# Reshaping a nanobody against DNA polymerase III subunit psi

The target, psi from Vibrio tapetis: MSQHPYLEEMQIDQWIIHRPDNLVYGKDTRVISLSDDCLLLLVASGIPVGNDVEFFAKVAKSFGVALSQAQFIQASALDNVEVNDSTEWIWLTGMPEAAIQAVKQRWPDKKILSSLPLNQINDNNIERRALWQQIKSYE

The starting nanobody: QVQLVESGGGLVQAGDSLRLSCAASGRTESIYRMGWFRQAPGKERERVASIGRLGFYKDYADSVKGRFTISRDNAKRTLYLQMNTLKPEDTAVYYCAARDRGRQDYWGQGTQVTVSS

In silico complex, binder last:
């Protein structure tokens, strides 16, 4: 029996198209669009699996977001993502402070969460508390 | 439609510093990456540096790492290239470039940088 009941509900799409773009600028420049029903963008080093998906789903539910309303991108794709009006939340995991501040400046009307990578907060009460305080601050 | 205008080029001596600016106008909100390119006489144009829209993912050619710094000021819609410890081999026409969401490229007309020995 599956120990990860939330995995099938999470709508995780790979937004990065794996085609050569010549790298004229030295970096990928292809635009990533989020779905019209995406409420939460997760930025992480990889797609959450196992207990990390369950933890992610519980946290998202606490501020009214179903797993099916979340999408994932890697940090390297953040320069290329189109964040639409429906996306209320951006959750940055494992990001340096300069990147967190750049996101806040770029999307000042979005609710920004920042934390360690999911696998480093799932079993850490101090980090869970810090995350919860950020969520509560947007009440 | 995006217009790019470079400034700040000139004649300097080896070891000097120079700061290039690129003013962007038009539909700049659609720009996802900007960069500096250069072309020396008889050579192909090469990437010098590039920077993403958030301002922290940067790329540099090996020949300029540690000497050149790219930055942007989104409020002023301006891209910068700080060039320190200039060498005669940095002599070139420097171009500002931008790529929009449709992957169309826009180019400035260039500014000459000449570094004498």
């Amino acid at each position: 029996m599956s120990q990860h009941p939330y995995l099938e509900e999470m709508q995780i799409d790979q937004w990065i198209i794996h085609r050569p773009d010549n790298l004229v600028y030295g970096k990928d420049t292809r635009v990533i669009s989020l779905s019209d029903d995406c409420l939460l963008l997760l930025v992480a080093s990889g797609i959450p699996v196992g207990n990390d998906v369950e933890f992610f789903a519980k946290v998202a539910k606490s501020f009214g977001v179903a797993l099916s309303q979340a999408q994932f991108i890697q940090a390297s794709a953040l320069d290329n993502v189109e964040v639409n009006d429906s996306t209320e939340w951006i959750w940055l995991t494992g990001m340096p402070e300069a990147a967190i501040q750049a996101v806040k400046q770029r999307w000042p009307d979005k609710k920004i969460l920042s934390s360690l990578p999911l696998n480093q907060i799932n079993d850490n009460n101090i980090e869970r508390r810090a995350l919860w305080q950020q969520i509560k601050s947007y009440e | 439609q995006v217009q790019l205008v470079e400034s700040g080029g000139g004649l300097v001596q080896a070891g000097d510093s120079l700061r290039l600016s690129c003013a962007a106008s038009g539909r700049t909100e659609s720009i996802y990456r900007m960069g500096w390119f250069r072309q020396a006489p008889g050579k192909e144009r090469e990437r010098v540096a590039s920077i993403g829209r958030l301002g922290f993912y940067k790329d540099y050619a090996d020949s300029v790492k540690g000497r050149f710094t790219i930055s942007r000021d989104n409020a002023k819609r301006t891209l910068y290239l700080q060039m320190n410890t200039l060498k005669p081999e940095d002599t070139a026409v420097y171009y500002c470039a931008a790529r929009d969401r449709g992957r169309q490229d826009y180019w400035g007309q260039g500014t000459q940088v000449t570094v004498s020995s």

The site included the target's exposed Tyr25, a stretch around Asp79, and a helix bearing Ala102 and Arg106. The binder's Arg33, Phe37, Arg47, Ser50 and Arg99 surrounded Tyr25, while its CDR2 loop met Asp79 and the helix.

All structures and binding changes here were computed, not measured in the lab. Numbering runs sequentially along each chain, without an antibody scheme.

## 1. Positions 50, 52, 59 and 103

Where Ser50 to Asn, Gly52 to Ser, Asp59 to Asn and Arg103 to Gly were made, the binder's predicted affinity fell sharply. No reliable complex emerged. Ser50 had hydrogen-bonded to the backbone of target Tyr25, an arrangement a longer side chain might disturb, but the substitutions were not tested separately.

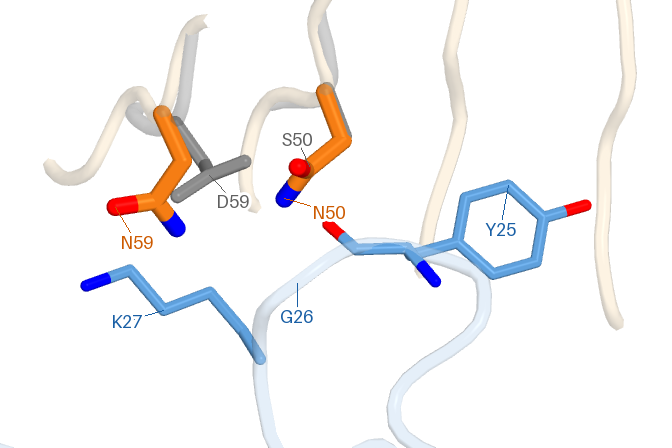
Asp59 to Asn and Ser50 to Asn on the earlier pose, by target Tyr25, Gly26 and Lys27, with old side chains gray, new ones orange and target residues blue. The close-ups each come from a single predicted structure, whose polar contacts are dashed; the description keeps to bonds found in a majority of the models.

## 2. Positions 59 and 101

With Asp59 to Leu and Arg101 to Val, binding was expected to drop far below the working design's. Asp59 had rested against target Gly26 and Lys27, and Arg101 had formed a salt bridge with target Glu82. Both charges were gone, but the placement was too uncertain to show which mattered.

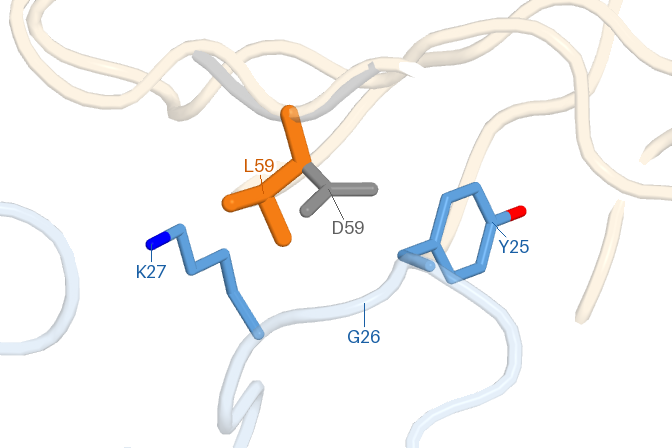
Asp59 to Leu on the earlier pose, by target Gly26 and Lys27.

## 3. Positions 50, 53, 57 and 98

Carrying Ser50 to Trp, Arg53 to Trp, Tyr57 to Phe and Ala98 to Met, the binder was greatly impaired in predicted binding. It found no dependable pose. Positions 50 and 98 both bordered target Tyr25, where extra bulk may have been hard to accommodate.

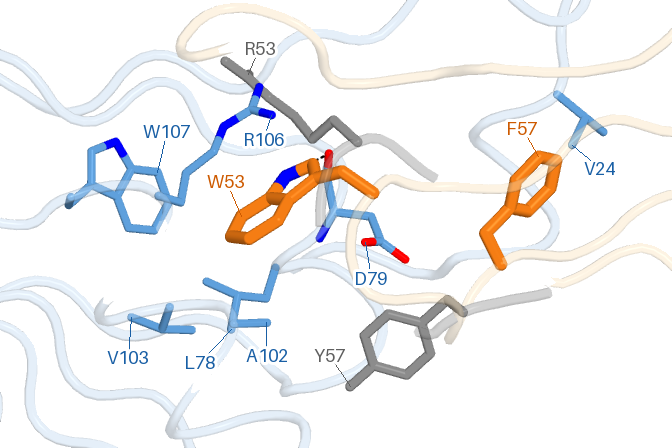
Arg53 to Trp and Tyr57 to Phe, with target Leu78, Asp79 and Arg106.

## 4. Positions 35 and 103

Gly35 to Phe and Arg103 to Thr rendered the binder much less potent in the prediction. Its position became unclear. Threonine removed a positive charge beside target Arg30, which might have helped, but phenylalanine put a large ring where glycine had just grazed target Tyr25.

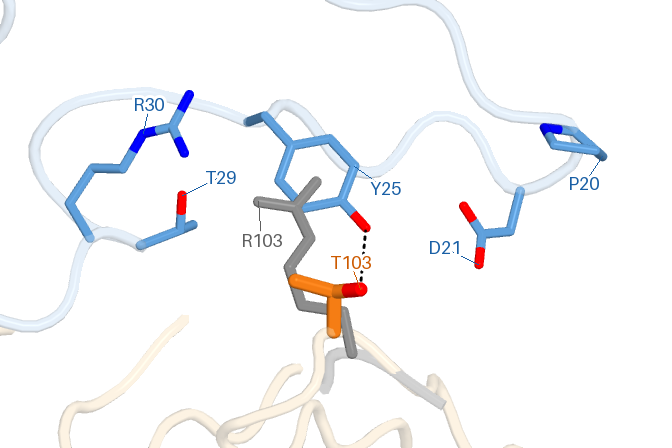
Arg103 to Thr, with target Asp21 and Arg30.

## 5. Position 35

One substitution was made: Gly35 to Ile. The predicted outcome was a steep decline. This change alone left the complex poorly defined, suggesting that glycine's lack of a side chain made room for target Tyr25 or preserved the binder's local shape.

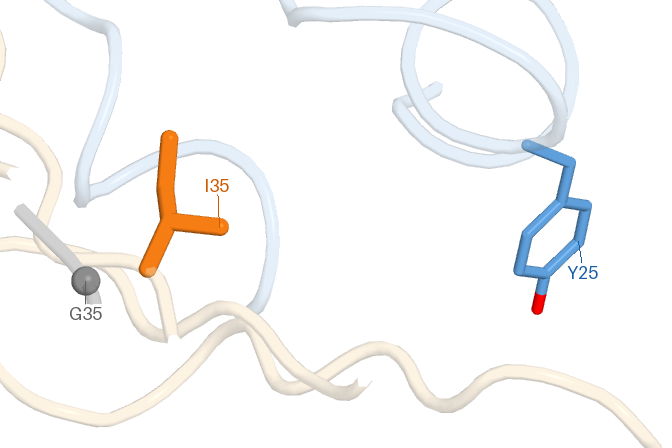
Gly35 to Ile, with target Tyr25.

## 6. Position 99

Where Arg99 to Tyr was made, modelled affinity plunged. This CDR3 arginine had lain against target Tyr25 and Thr29, hydrogen-bonding to the latter. No convincing pose remained, perhaps because a rigid ring could not reproduce arginine's flexible reach.

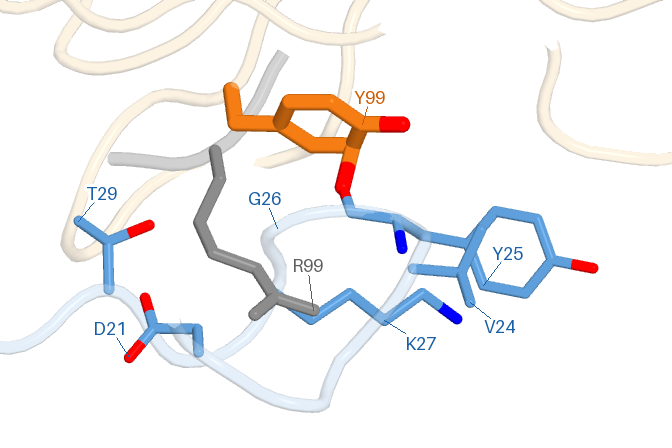
Arg99 to Tyr, with target Tyr25 and Thr29.

## 7. Positions 35, 52, 103 and 105

Once Gly35 to Asp, Gly52 to Asn, Arg103 to Tyr and Asp105 to Thr were introduced, binding was expected to decrease greatly. The complex was again unresolved. The glycines had brushed target Tyr25 and Asp79 respectively, so crowding was a possible cause.

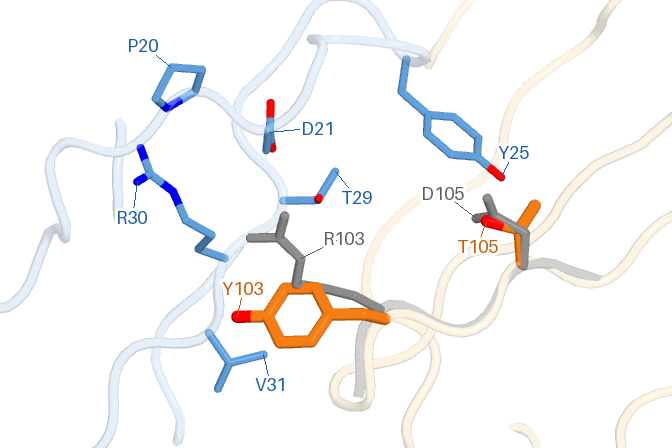
Arg103 to Tyr and Asp105 to Thr on the earlier pose, by target Tyr25 and Arg30.

## 8. Positions 35, 52, 54 and 59

Carrying Gly35 to Ser, Gly52 to Thr, Leu54 to Arg and Asp59 to Glu, the binder was predicted to bind far more weakly. It could not be placed reliably. Leu54 had nestled among target Leu78, Ala102, Arg106 and Trp107, a largely nonpolar patch with its own positive charge, probably a poor home for arginine. Both glycines had also grown.

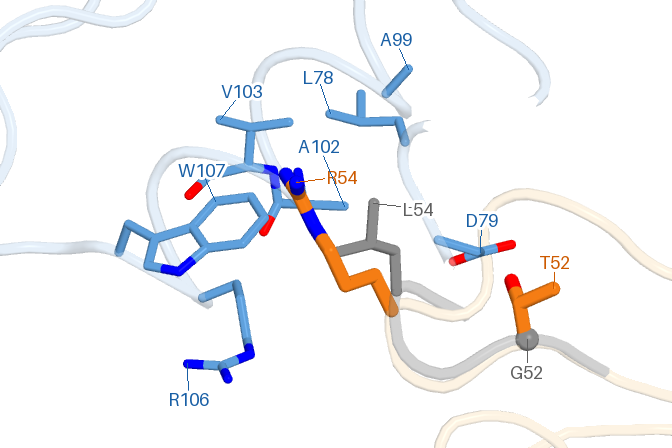
Leu54 to Arg and Gly52 to Thr on the earlier pose, by target Asp79, Arg106 and Trp107.

## 9. Position 32

Tyr32 to Ile rendered the binder more potent in the prediction, and this variant became the working design. The CDR1 tyrosine had touched target Val31 and Asn80 and hydrogen-bonded to Glu82. Isoleucine kept only the nonpolar contact with Val31, so the contacts did not explain the gain.

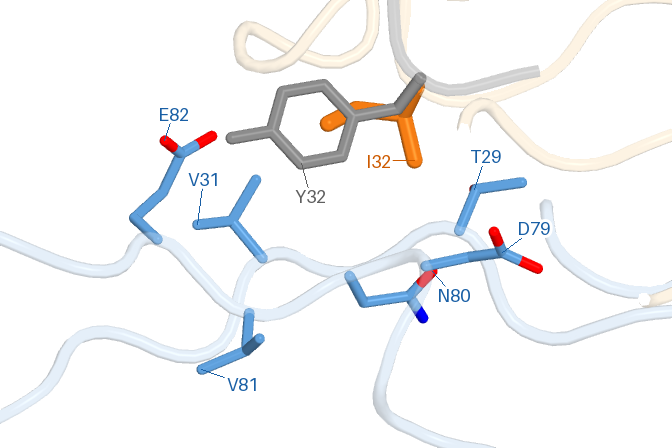
Tyr32 to Ile, with target Val31, Asn80 and Glu82.

## 10. Positions 50, 53, 56 and 98

The substitutions were Ser50 to Glu, Arg53 to Trp, Phe56 to Tyr and Ala98 to Val. The predicted outcome was a large decline. The binder shifted, and positions 50 and 98 lost their hydrogen bonds to target Tyr25. Trp53 spread over the target's helix but gave up a salt bridge to Glu82, while Tyr56 moved toward target Ala75 and Ser76. These new contacts apparently could not compensate.

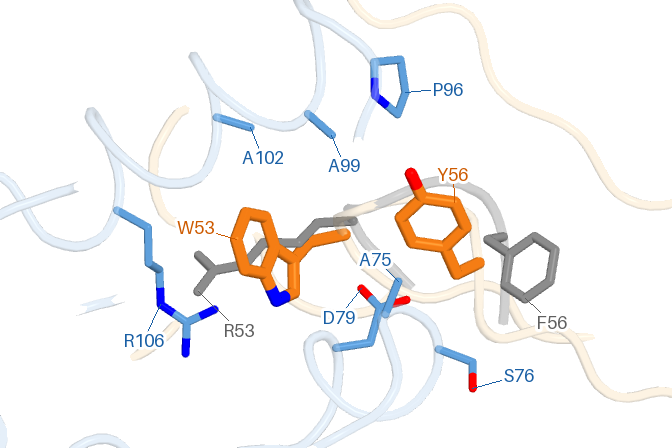
Arg53 to Trp and Phe56 to Tyr, with the old binder laid onto the new pose, by target Ser76, Asp79 and Arg106.

## 11. Positions 54 and 101

Where Leu54 to Tyr and Arg101 to Phe were made, predicted affinity dropped steeply. Tyr54 hydrogen-bonded to target Arg106 but lost leucine's contacts with Leu78 and Ala102. Phe101 traded the salt bridge with target Glu82 for packing against it and Val31. Binder Arg33 and Arg53 each lost a bond to target Asp79, so the damage may have been indirect.

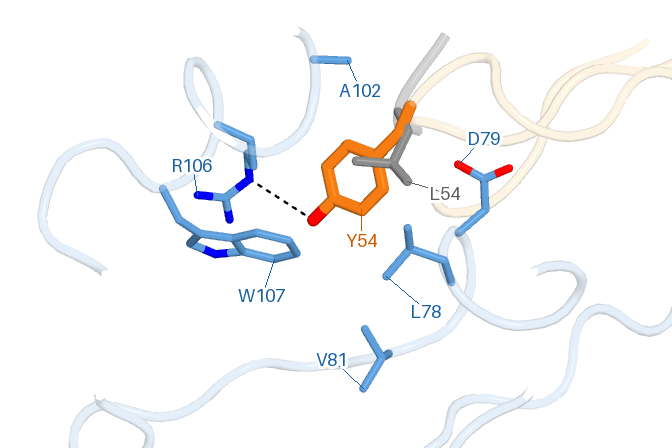
Leu54 to Tyr, with target Leu78, Ala102 and Arg106.

## 12. Positions 55 and 57

With Gly55 to Tyr and Tyr57 to Phe, binding was expected to decrease. Position 55 made no lasting target contact either way. Phe57 leaned against target Leu78 and Asp79 but lacked the hydroxyl that had bonded to Ala75's backbone. That loss, or a stiffer CDR2 without its glycine, could have been responsible.

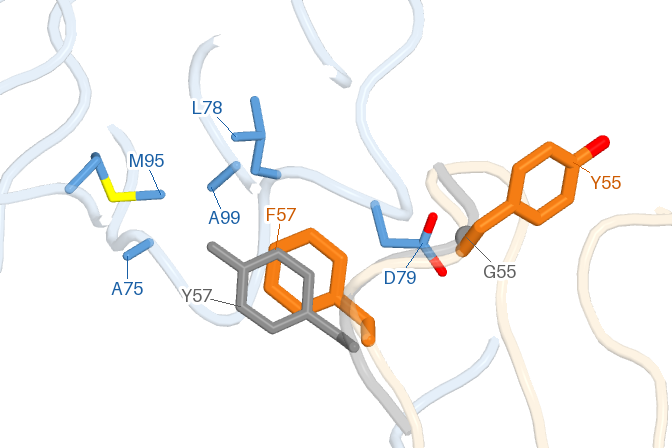
Tyr57 to Phe and Gly55 to Tyr, with target Ala75, Leu78 and Asp79.

## 13. Positions 32 and 105

Carrying Ile32 to Glu and Asp105 to Arg, the binder was severely impaired in modelled binding. No trustworthy pose survived. Glutamate put a charge where isoleucine had met nonpolar target Val31, and arginine reversed a charge near target Tyr25. Either could have hurt.

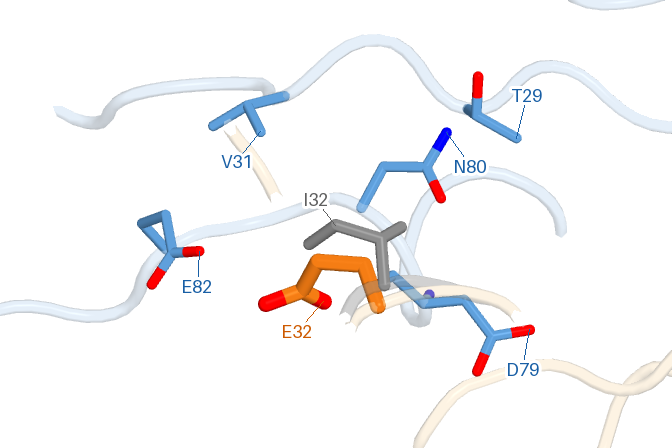
Ile32 to Glu on the earlier pose, by target Val31 and Glu82.

## 14. Positions 56 and 57

Phe56 to Leu and Tyr57 to Thr made the binder more potent in the prediction, and both joined the working design. Phe56 had lain against target Pro96, Ala98 and Ala99, whereas leucine reached Leu78, Asp79, Met95 and Ala99. Both new residues hydrogen-bonded to target Asp79 through their backbones, and Thr57 added its hydroxyl. Smaller side chains seemingly let CDR2 settle around that aspartate.

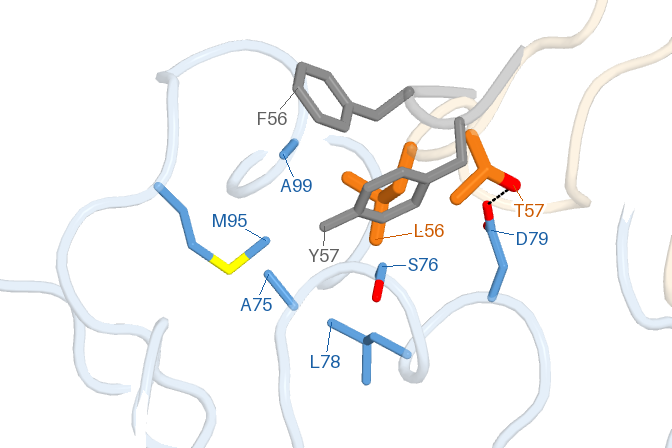
Phe56 to Leu and Tyr57 to Thr, with the old binder laid onto the new pose, by target Leu78, Asp79 and Met95.

## 15. Positions 53 and 101

The substitutions were Arg53 to Gln and Arg101 to Phe. The predicted outcome was an improvement, and both were carried forward. Both arginines had sat near target Arg106, so removing them probably eased repulsion. Gln53 hydrogen-bonded to Arg106 instead, and to the target backbone at Leu78 and Val81. Phe101 lay across target Val31, Val81 and Glu82. It had also featured in variant 11, so its effect could not be judged apart from its companions.

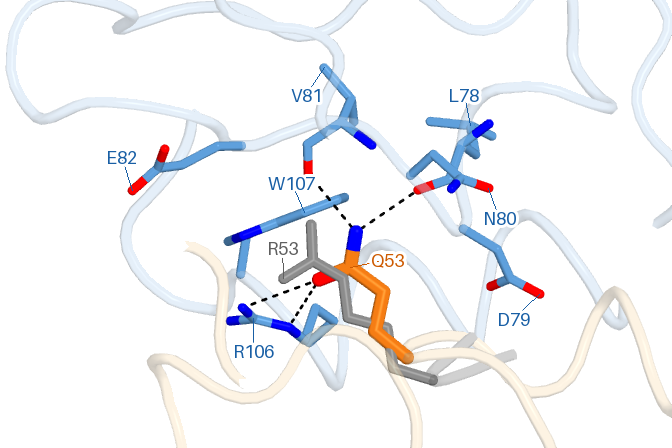
Arg53 to Gln, with target Leu78, Val81 and Arg106.

## 16. Positions 31, 32, 34 and 54

Where Ile31 to Thr, Ile32 to Tyr, Met34 to Tyr and Leu54 to Tyr were made, predicted affinity climbed, giving a new working design. The restored Tyr32 kept isoleucine's contacts and added a hydrogen bond to target Thr29's backbone. Unlike in variant 11, Tyr54 retained target Leu78 and Ala102, and it hydrogen-bonded to Trp107, perhaps helped by the remodelled CDR2. Thr31 and Tyr34 made little or no target contact, and Gln53 lost its bond to target Arg106. No single substitution could be credited.

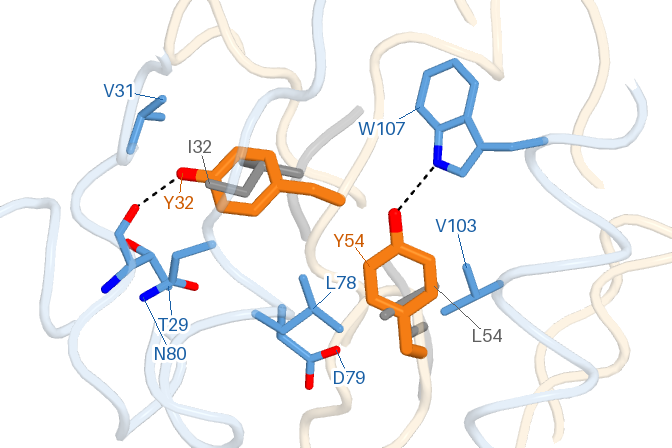
Leu54 to Tyr and Ile32 to Tyr, with target Thr29, Leu78 and Trp107.

## 17. Position 57

Once Thr57 to Tyr was introduced, binding was expected to decrease relative to the working design, which kept threonine. The backbone hydrogen bond to target Asp79 persisted, but the side-chain bond vanished. Threonine's short reach probably placed its hydroxyl better.

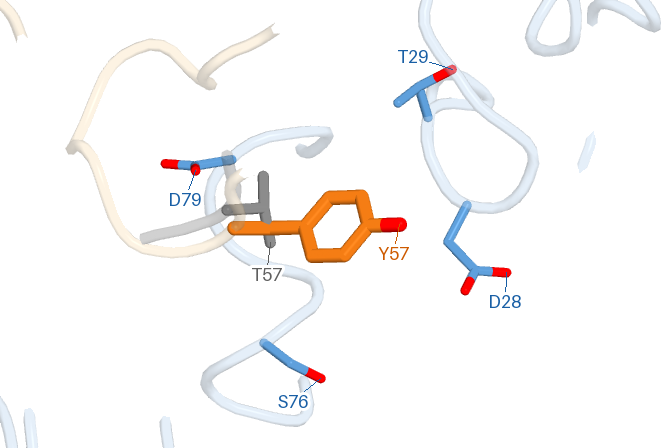
Thr57 to Tyr, with target Ser76 and Asp79.

## What this target wants

Variant 16 was the best overall, with a confidently modelled interface and far better predicted binding than the start.

Its sequence: QVQLVESGGGLVQAGDSLRLSCAASGRTESTYRYGWFRQAPGKERERVASIGQYGLTKDYADSVKGRFTISRDNAKRTLYLQMNTLKPEDTAVYYCAARDFGRQDYWGQGTQVTVSS

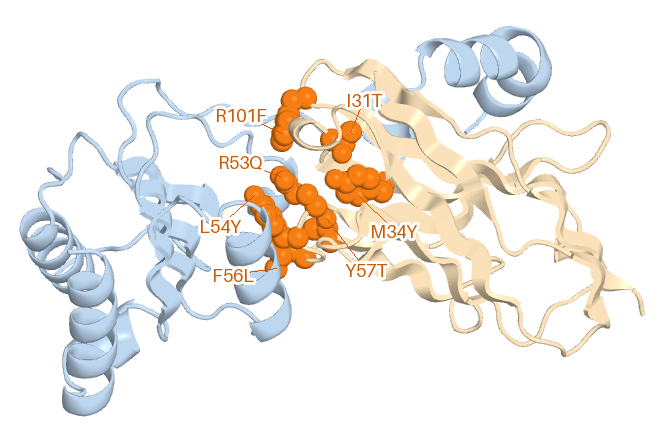
The final complex, with target pale blue, binder pale orange and side chains that differ from the start as orange spheres.

Around target Tyr25, the predictions favored keeping the binder's Arg33, Phe37, Arg47, Ser50 and Arg99, with glycine at 35. Around target Asp79, they favored a close-fitting CDR2: neutral, polar Gln53, compact, nonpolar Leu56 and the short hydroxyl side chain of Thr57.

Binder position 54 suited leucine or tyrosine against the target's Leu78 and helix, while isoleucine or tyrosine at 32 and phenylalanine at 101 covered target Val31. The tyrosines and Phe101 appeared in both stronger and weaker predicted binders, so their value seemed to depend on context.

The predictions argued against a side chain at 35, tyrosine at 99 and, in the final loop, tyrosine at 57. More tentatively, since these changes came in groups, they disfavored enlarging positions 50, 52 or 98, altering Asp59, and placing positive charge near target Arg106.